The site on this target, an SMP domain-containing protein from asterids, poses a problem of mixed chemistry. Along one helix, arginines and a glutamate lie among glycines and aliphatic side chains, and the adjoining loop offers both a leucine and exposed backbone. A binder has to cover the nonpolar patches while living beside charges of both signs.

The target sequence is: MSQEQPRREEAEQEHKSIKDVQESSLARKKAVAESIGGQVHGKDRKQVSSESVSGRANITIGEALEATVVTAGSRPVDYSDAAAIQAAEVRATGRTNIIPGGVAAAAQSAATRNARLTKEEEKTKLAEILAEASSKLPSDKPVTRKDAEGVIGAELRNDPNLCTRPGGVAASIAAAARLNQTNTTSSTKNDDNILKQKLN

The starting design, a helical minibinder of 77 residues, is: PSDEEKLRRMLEVAKEYQEKFSSEMVDMIRDVIEAALERGVSLEKVVNIIRGFLKSDPDYSDKLREFLEKLLEIAAQ

Predicted starting complex, target first:
Amino acid sequence: MSQEQPRREEAEQEHKSIKDVQESSLARKKAVAESIGGQVHGKDRKQVSSESVSGRANITIGEALEATVVTAGSRPVDYSDAAAIQAAEVRATGRTNIIPGGVAAAAQSAATRNARLTKEEEKTKLAEILAEASSKLPSDKPVTRKDAEGVIGAELRNDPNLCTRPGGVAASIAAAARLNQTNTTSSTKNDDNILKQKLN
Amino acid sequence: PSDEEKLRRMLEVAKEYQEKFSSEMVDMIRDVIEAALERGVSLEKVVNIIRGFLKSDPDYSDKLREFLEKLLEIAAQ
């Protein structure tokens, strides 16, 4: 029996859908990076979330990790980075332990190796660990406020001075959570403003 | 009271809230306070962390907001 015409059209439509998803993912990662690097006040925040994201797709933990490549990718991995990445992976997968050979395992290995090195150019950088994190995670999910709190806490606790890194893992996860909340809260808070306009 | 006494009182409040309800935020804040006492990190740093969480998320449950505000009240005494 010959192949049906609908199968070929189905395959072409699925390929086009994959491209659309990948392009939307790049836009979401760019939005996270711009939220960290640019002004994050109300007006700029609304502009960042506008046309390029389509307003419905939330940023995933993997995408927020990949955004860190833009904002801190040249920095060597340290133990606080590894702790933050572990917290993110555990939340993305819902497991109690890290994935063998996964992103968190690579980050922990890099932090340990880097601690023994003195030359910065020899150290493993965040970009090497976090590139394509979305593909490396066996499961992923939109970043929530609770996810951001957990990742921030992990990074804080594992820094000797109880600090997070500007543009680091916690910063990217927190920015993603704020942008995701704006998608949902923007609908709710804009409802008050829109309601007043419609009643007039 | 000294900053160390304030941190110890804040730690006791965190332990009390941990026993009353399950919250990752309470667990994390307790760990931060313990780390500050062990490492000599200032009360002001801890206060700024707590204020940062309150500012970043206005939708905390009543109980969690009560907890965070109580810690800030102790720090301000």
């Amino acid at each position: 029996m010959s192949q049906e015409q609908p199968r070929r059209e189905e395959a072409e439509q699925e390929h086009k859908s994959i491209k659309d998803v990948q392009e939307s993912s790049l836009a979401r990662k760019k939005a996270v990076a711009e939220s960290i690097g640019g002004q994050v006040h109300g007006k700029d925040r609304k502009q960042v979330s506008s046309e390029s994201v389509s307003g419905r797709a939330n940023i995933t933990i993997g995408e927020a990790l990949e955004a860190t490549v833009v904002t801190a990718g040249s920095r060597p991995v340290d133990y606080s980075d590894a702790a933050a990445i572990q917290a993110a992976e555990v939340r993305a997968t819902g497991r109690t332990n890290i994935i063998p050979g996964g992103v968190a395992a690579a980050a922990q290995s890099a932090a340990t190796r880097n601690a023994r090195l003195t030359k910065e150019e020899e150290k493993t950088k965040l970009a090497e660990i976090l590139a394509e994190a979305s593909s490396k995670l066996p499961s992923d999910k939109p970043v929530t406020r609770k996810d951001a709190e957990g990742v921030i806490g992990a990074e804080l606790r594992n820094d000797p001075n109880l600090c997070t890194r500007p543009g680091g893992v916690a910063a990217s996860i927190a920015a993603a959570a704020r942008l995701n909340q704006t998608n949902t809260t923007s609908s709710t808070k804009n409802d008050d403003n829109i309601l007043k306009q419609k009643l007039n | 009271p000294s900053d160390e006494e304030k941190l110890r009182r804040m730690l006791e409040v965190a332990k009390e809230y941990q026993e009353k309800f399950s919250s990752e935020m309470v667990d994390m804040i307790r760990d931060v306070i313990e780390a500050a006492l062990e490492r000599g990190v200032s009360l002001e740093k801890v206060v700024n962390i707590i204020r940062g969480f309150l500012k970043s998320d206005p939708d905390y449950s009543d109980k969690l907001r009560e907890f965070l505000e109580k810690l800030l009240e102790i720090a301000a005494q």

Every structure and every change in binding described here comes from a computational model that assesses predicted interfaces, and none is measured. Each step makes one or two swaps in the parent, the best design so far.

At the outset, the binder's second helix carries E24, M25, M28, D31 and R39 toward the target, and the following loop adds V41. Its third helix contributes I49 and F53, with D57 in the loop beyond.

The first step combines R39->L and D57->G. Binder R39 hydrogen-bonds to the backbone of target R157 and D159, while binder D57 forms a salt bridge with target R145. The modelled interface deteriorates, and the parent stays. The variant cannot be placed reliably on the target. Neither new side chain can make polar contacts, which may explain the loss, but the two effects cannot be separated.

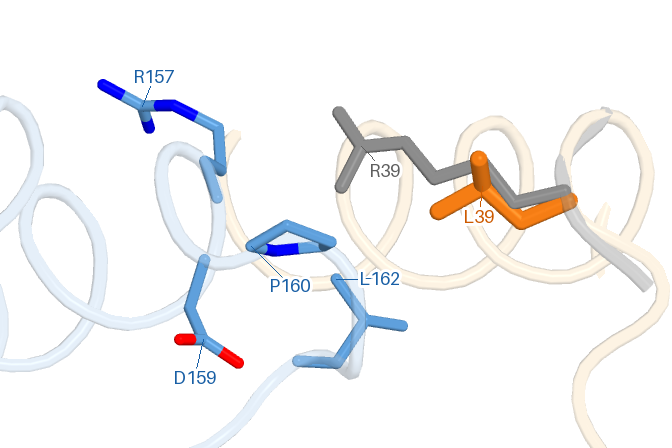
R39->L laid onto the parent's pose near target R157, D159, P160 and L162, with the old side chain gray, the new one orange and target residues blue. Throughout, dashed lines are the polar contacts of just the one model drawn; the description keeps to bonds found in a majority of the models.

Next, M25->N replaces a methionine of the second helix that lies against target E149. The modelled interface deteriorates sharply, and no dependable pose emerges. A polar group might seem a natural neighbour for glutamate, but the methionine probably covers its hydrocarbon stem, a job for which asparagine is too short and too polar.

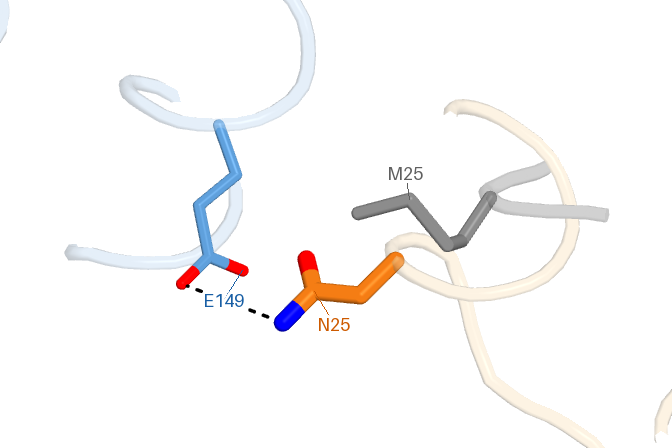
M25->N beside target E149.

D57->E lengthens the loop aspartate, which pairs with target R145 but also sits close to the like charge of target E149. The modelled interface is essentially unchanged, so the swap is not kept. Glutamate preserves the packing and salt bridge with R145 without the close approach to E149, and binder K45 now rests on target C163. One acid seems to serve about as well as the other.

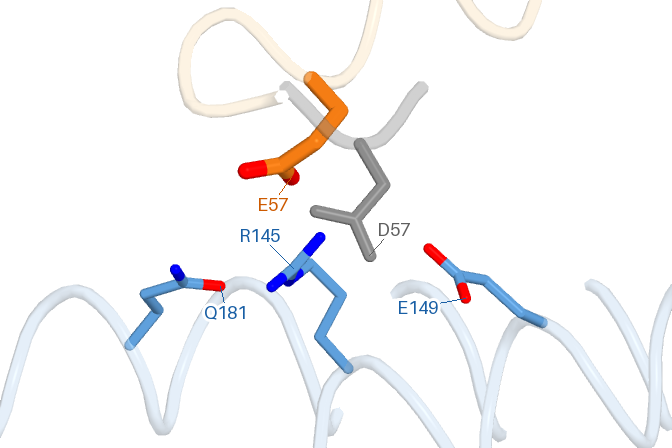
D57->E with target R145, E149 and Q181.

D57->N turns that same aspartate, bridged to target R145 and near target E149, into a neutral amide. The modelled interface improves greatly, and this variant becomes the parent. N57 still lies against R145 and hydrogen-bonds to both it and E149, while binder Y60 gains packing on E149. The likely advantage is that an amide can accept a hydrogen bond from arginine and donate one to glutamate, whereas either acid suits only the arginine.

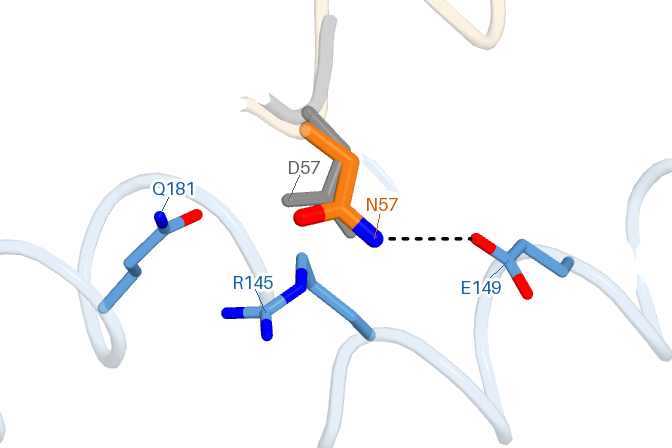
D57->N with target R145, E149 and Q181.

V41->T and K45->N come together. Binder V41 nestles against target N161 and L162, and K45, on the binder's third helix, grazes those residues and target C163. There is a large deterioration in the modelled interface, and the pair is dropped. No trustworthy pose is available to inspect. A hydroxyl in place of a valine methyl could spoil the contact with leucine, although the lysine swap may also contribute.

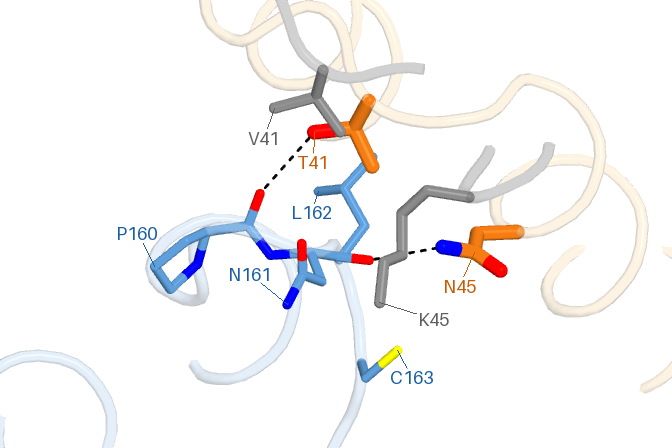
V41->T and K45->N near target P160, N161, L162 and C163.

On the second helix, D31->H replaces an aspartate that both leans on target R157 and forms a salt bridge with it. The modelled interface deteriorates. Histidine keeps the packing but loses the bridge, and a new contact between binder K45 and target C163 does not compensate. Charge pairing appears to be a real part of what D31 supplies, and the aspartate stays.

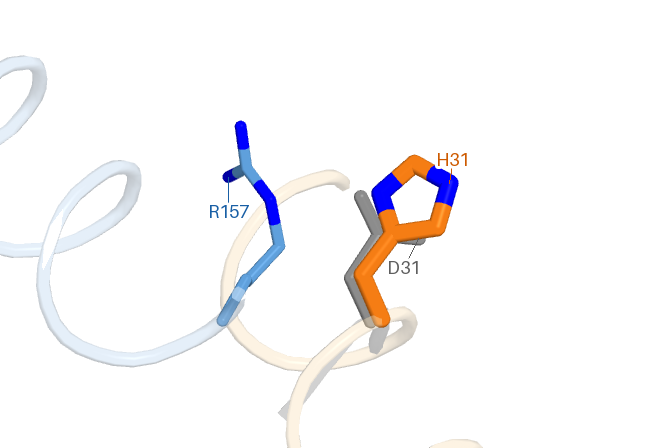
D31->H beside target R157.

The following step pairs E24->L with N57->Q. Binder E24 makes a salt bridge to target R91, and binder N57 hydrogen-bonds to target R145 and E149. Together the swaps make the modelled interface deteriorate severely, leaving the binder's placement uncertain. Leucine cannot pair with an arginine's charge, and glutamine may hold its amide too far out. Either could be responsible.

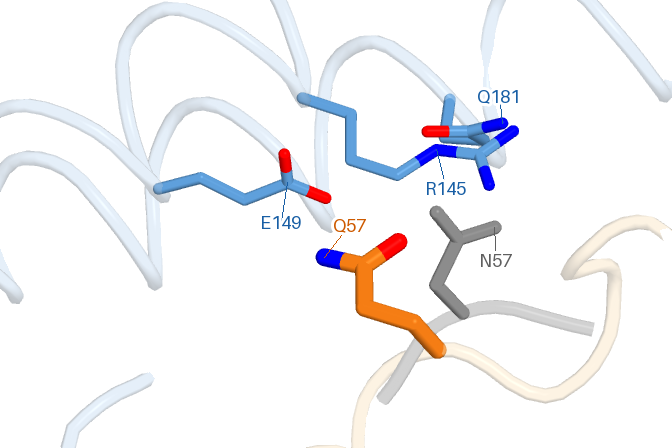
N57->Q with target R145, E149 and Q181.

I49->V removes a single carbon from a third-helix side chain that sits against target L156. The modelled interface deteriorates markedly, so isoleucine is retained. Valine still touches L156, and the contacts alone do not explain so large a loss. Perhaps this hydrophobic junction needs the full volume of isoleucine.

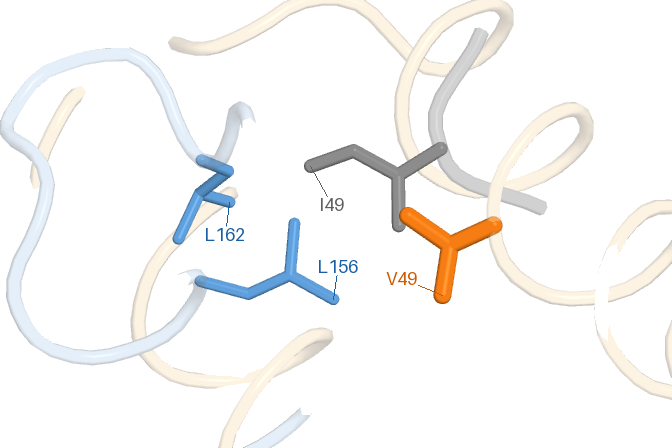
I49->V near target L156 and L162.

M28->V puts a shorter, branched side chain where the binder's methionine lies over target G153. Here the modelled interface improves, and V28 joins N57 in the parent. Valine keeps the glycine contact. Elsewhere, binder Y60 gains packing on target R145, while binder F53 loses it on target E149. Since glycine leaves the helix backbone exposed, a compact partner may let the helices settle together more comfortably.

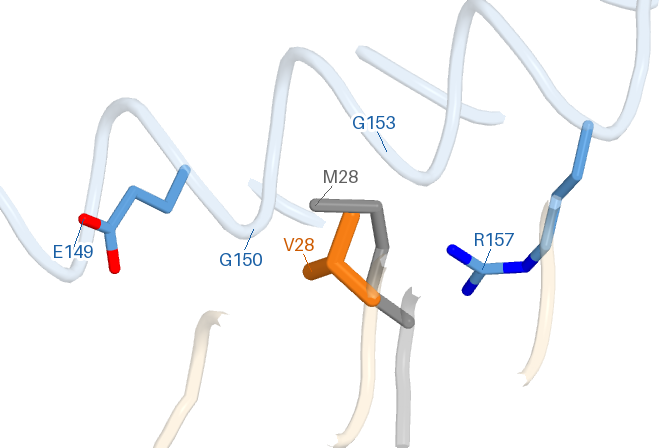
M28->V with target E149, G150, G153 and R157.

N57->D restores the original aspartate at a position that, in this parent, only brushes target R145. The modelled interface deteriorates strongly, and N57 stays. The salt bridge to R145 returns, but the binder shifts. Its D59 gains a backbone hydrogen bond to R145 and loses its bond to target Q181, its Y60 loses a hydrogen bond to target E149, and its V41 leaves target N161. An acid here seems to gain its ion pair at the expense of the wider arrangement.

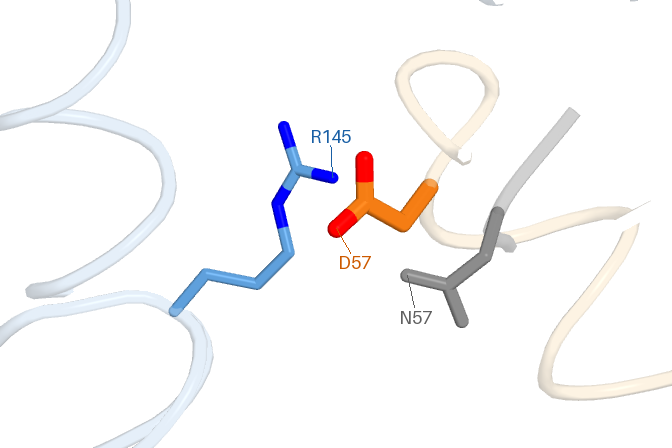
N57->D beside target R145.

K45->E reverses the charge of the binder lysine that skims target N161, L162 and C163. The result is a steep deterioration of the modelled interface. Glutamate retains only a glancing contact with C163. Such small contact changes hardly account for the outcome, though a carboxylate may be unwelcome near the loop's backbone carbonyls.

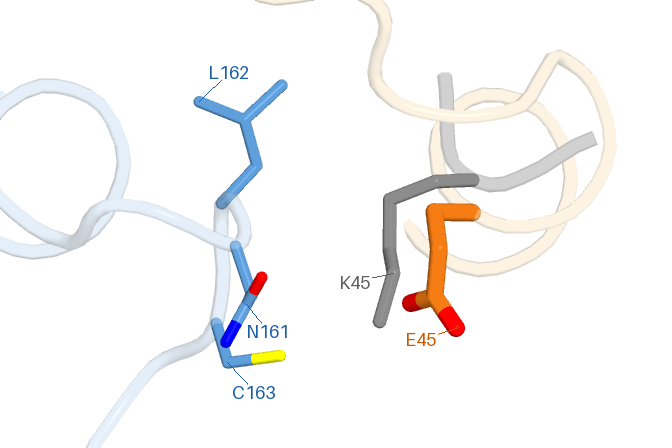
K45->E near target N161, L162 and C163.

K45->N and S56->N both fall on the third helix. The lysine lightly touches target N161, L162 and C163, and the serine has no consistent partner. The modelled interface improves, and both swaps pass into the parent. Binder N45 hydrogen-bonds to the backbone of N161, N56 just reaches target R178, and binder F53 regains its packing on target E149. The backbone bond is a plausible cause, but neither swap is tested alone. The earlier loss with V41->T and K45->N now looks more likely to reflect the threonine, although the parents differ.

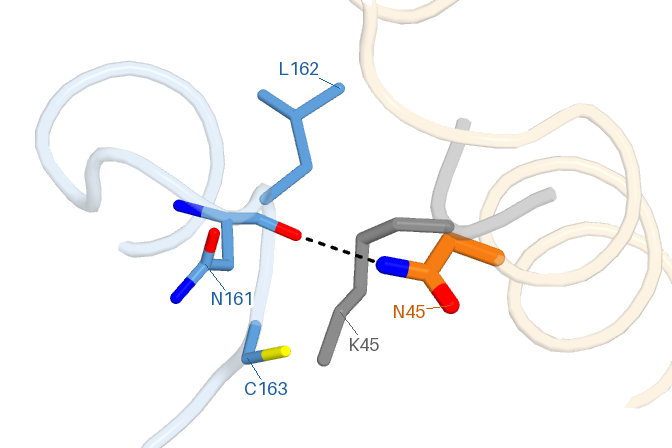
K45->N near target N161, L162 and C163.

D59->L alters a binder loop residue that forms a salt bridge with target R145 and a hydrogen bond with target Q181. The modelled interface deteriorates heavily, and the variant finds no convincing pose. Leucine branches much as aspartate does but can make neither interaction, which suggests that the carboxylate helps to anchor this loop.

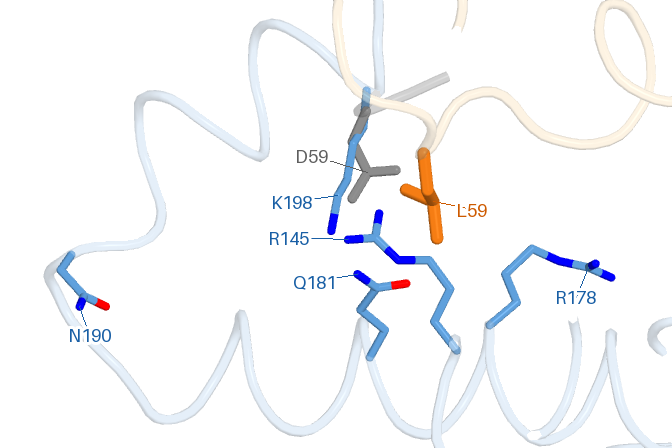
D59->L with target R145, R178, Q181, N190 and K198.

F21->L and N57->E change two binder loop residues with only faint contacts, to target Q197 and R145 respectively. With this pair the modelled interface deteriorates greatly. Neither new residue holds a steady contact, and the binder moves, losing the packing of its F53 on target E149 and the bridge from its D59 to R145. This fits the other evidence that acids do worse than asparagine at position 57, but the leucine may share the blame.

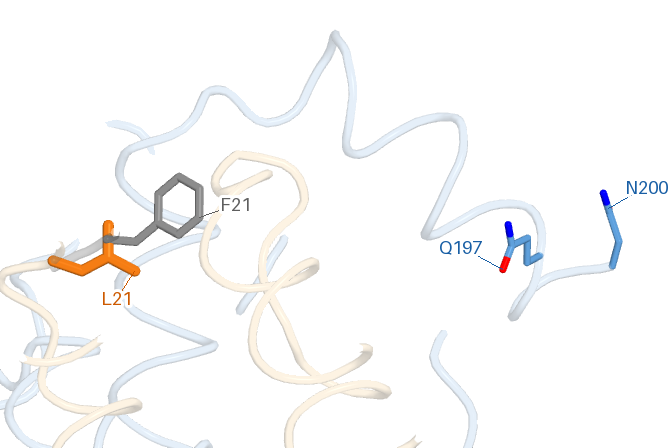
F21->L near target Q197 and N200.

Y60->E and S61->Y move a tyrosine one place along the binder's loop and leave an acid behind. In the parent, Y60 lies against target R145 and hydrogen-bonds to target E149, while S61 makes no lasting contact. A large deterioration of the modelled interface follows. The pose shifts, with Y61 resting on target R145 and L195, and E60 merely grazing target L195 and L199. The relocated ring apparently cannot stand in for Y60, and the acid may also be a poor neighbour for E149.

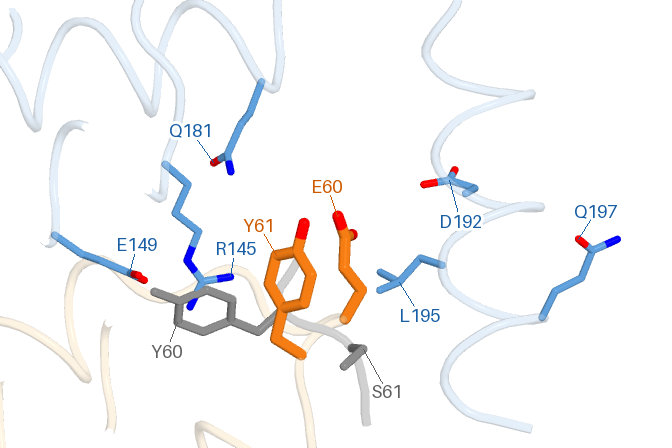
Y60->E and S61->Y with target R145, E149, Q181, D192, L195 and Q197.

K20->Q neutralizes a lysine on the binder's first helix that scarcely reaches target Q197. The modelled interface holds about level, and the parent is unchanged. Glutamine makes no persistent contact, so this position probably contributes little.

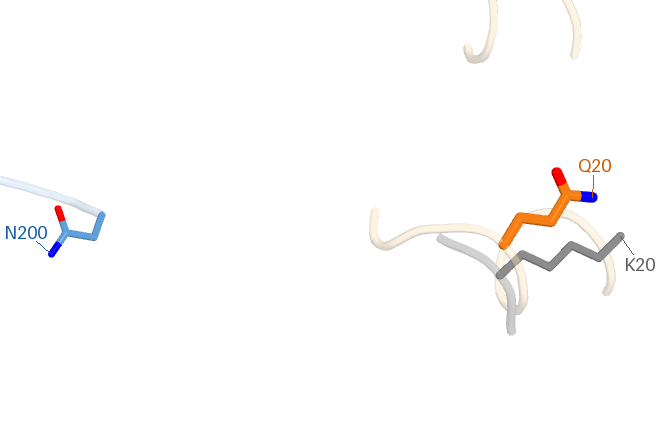
K20->Q near target N200.

A36->M and R39->D both sit on the second helix. Binder A36 is in marginal contact with target L162, and binder R39 bonds to the backbone of target R157 and D159. The modelled interface deteriorates drastically, with no reliable placement of the binder. Aspartate cannot donate hydrogen bonds to backbone carbonyls as arginine can, and methionine might crowd L162. Both variants lacking R39 fare poorly, but each carries a second swap.

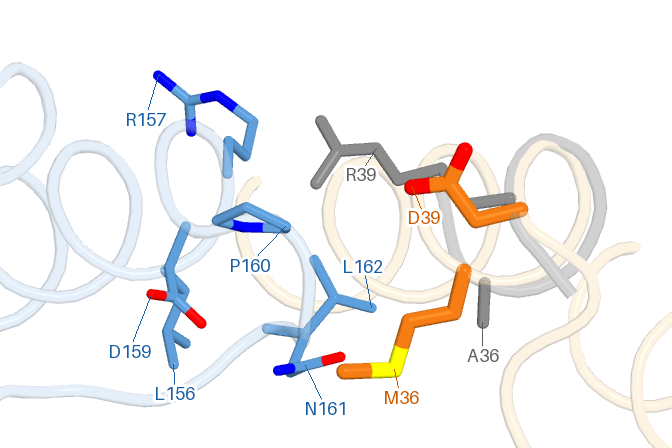
R39->D and A36->M laid onto the parent's pose, with target L156, R157, D159, P160, N161 and L162.

N56->D places a negative charge where the binder's asparagine lightly touches target R178. The modelled interface shows no appreciable change, and N56 remains. Aspartate brushes target Q39 and R178 without forming a salt bridge, so the position is probably too peripheral for this charge to matter.

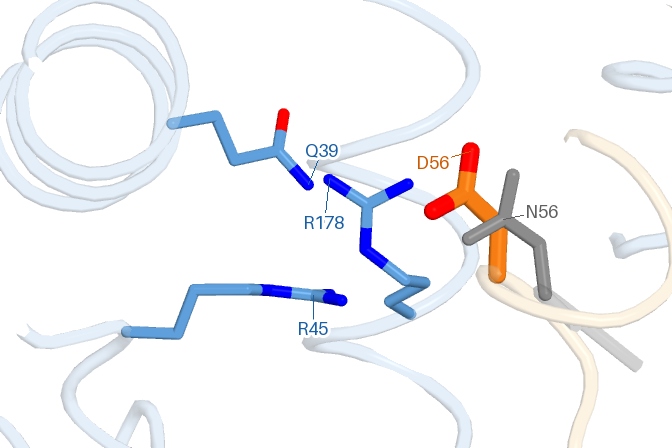
N56->D near target Q39, R45 and R178.

The best design of the series carries M28->V, K45->N, S56->N and D57->N. Its modelled interface is greatly improved over the start and is predicted with confidence.

Its sequence is: PSDEEKLRRMLEVAKEYQEKFSSEMVDVIRDVIEAALERGVSLENVVNIIRGFLKNNPDYSDKLREFLEKLLEIAAQ

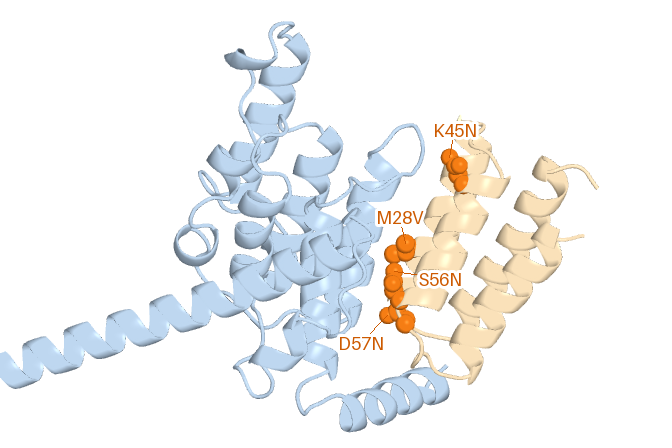
The whole final complex, with the target pale blue, the binder pale orange and the side chains that differ from the start as orange spheres.

For this target, the predictions favor a closely fitted nonpolar centre. Binder M25 covers target E149, a compact V28 sits over target G153, I49 meets target L156 and L162, and F53 rests on target E149 and I152. Binder A35 and V41 also close around L162. Size preferences are local, since valine does better than methionine at position 28 but much worse than isoleucine at 49.

Around that centre, they favor specific polar partners. Binder acids E24, D31 and D59 pair with target R91, R157 and R145 respectively, and single swaps support the latter two. Binder R39 and N45 hydrogen-bond to the backbone in and beside the target's loop, though their value is inferred from paired swaps. Where target R145 and E149 lie together, the preferred binder residues are a neutral asparagine at 57 and, it appears, a tyrosine at 60 that can engage both.

The predictions argue against acids at binder positions 45 and 57, a short polar residue at 25, a smaller side chain at 49, and removing the charge at 31 or 59. Positions 20 and 56 tolerate the polar swaps tried. A nearby target arginine is not reason enough to add an acid, because the side chain has to suit that arginine's neighbours as well.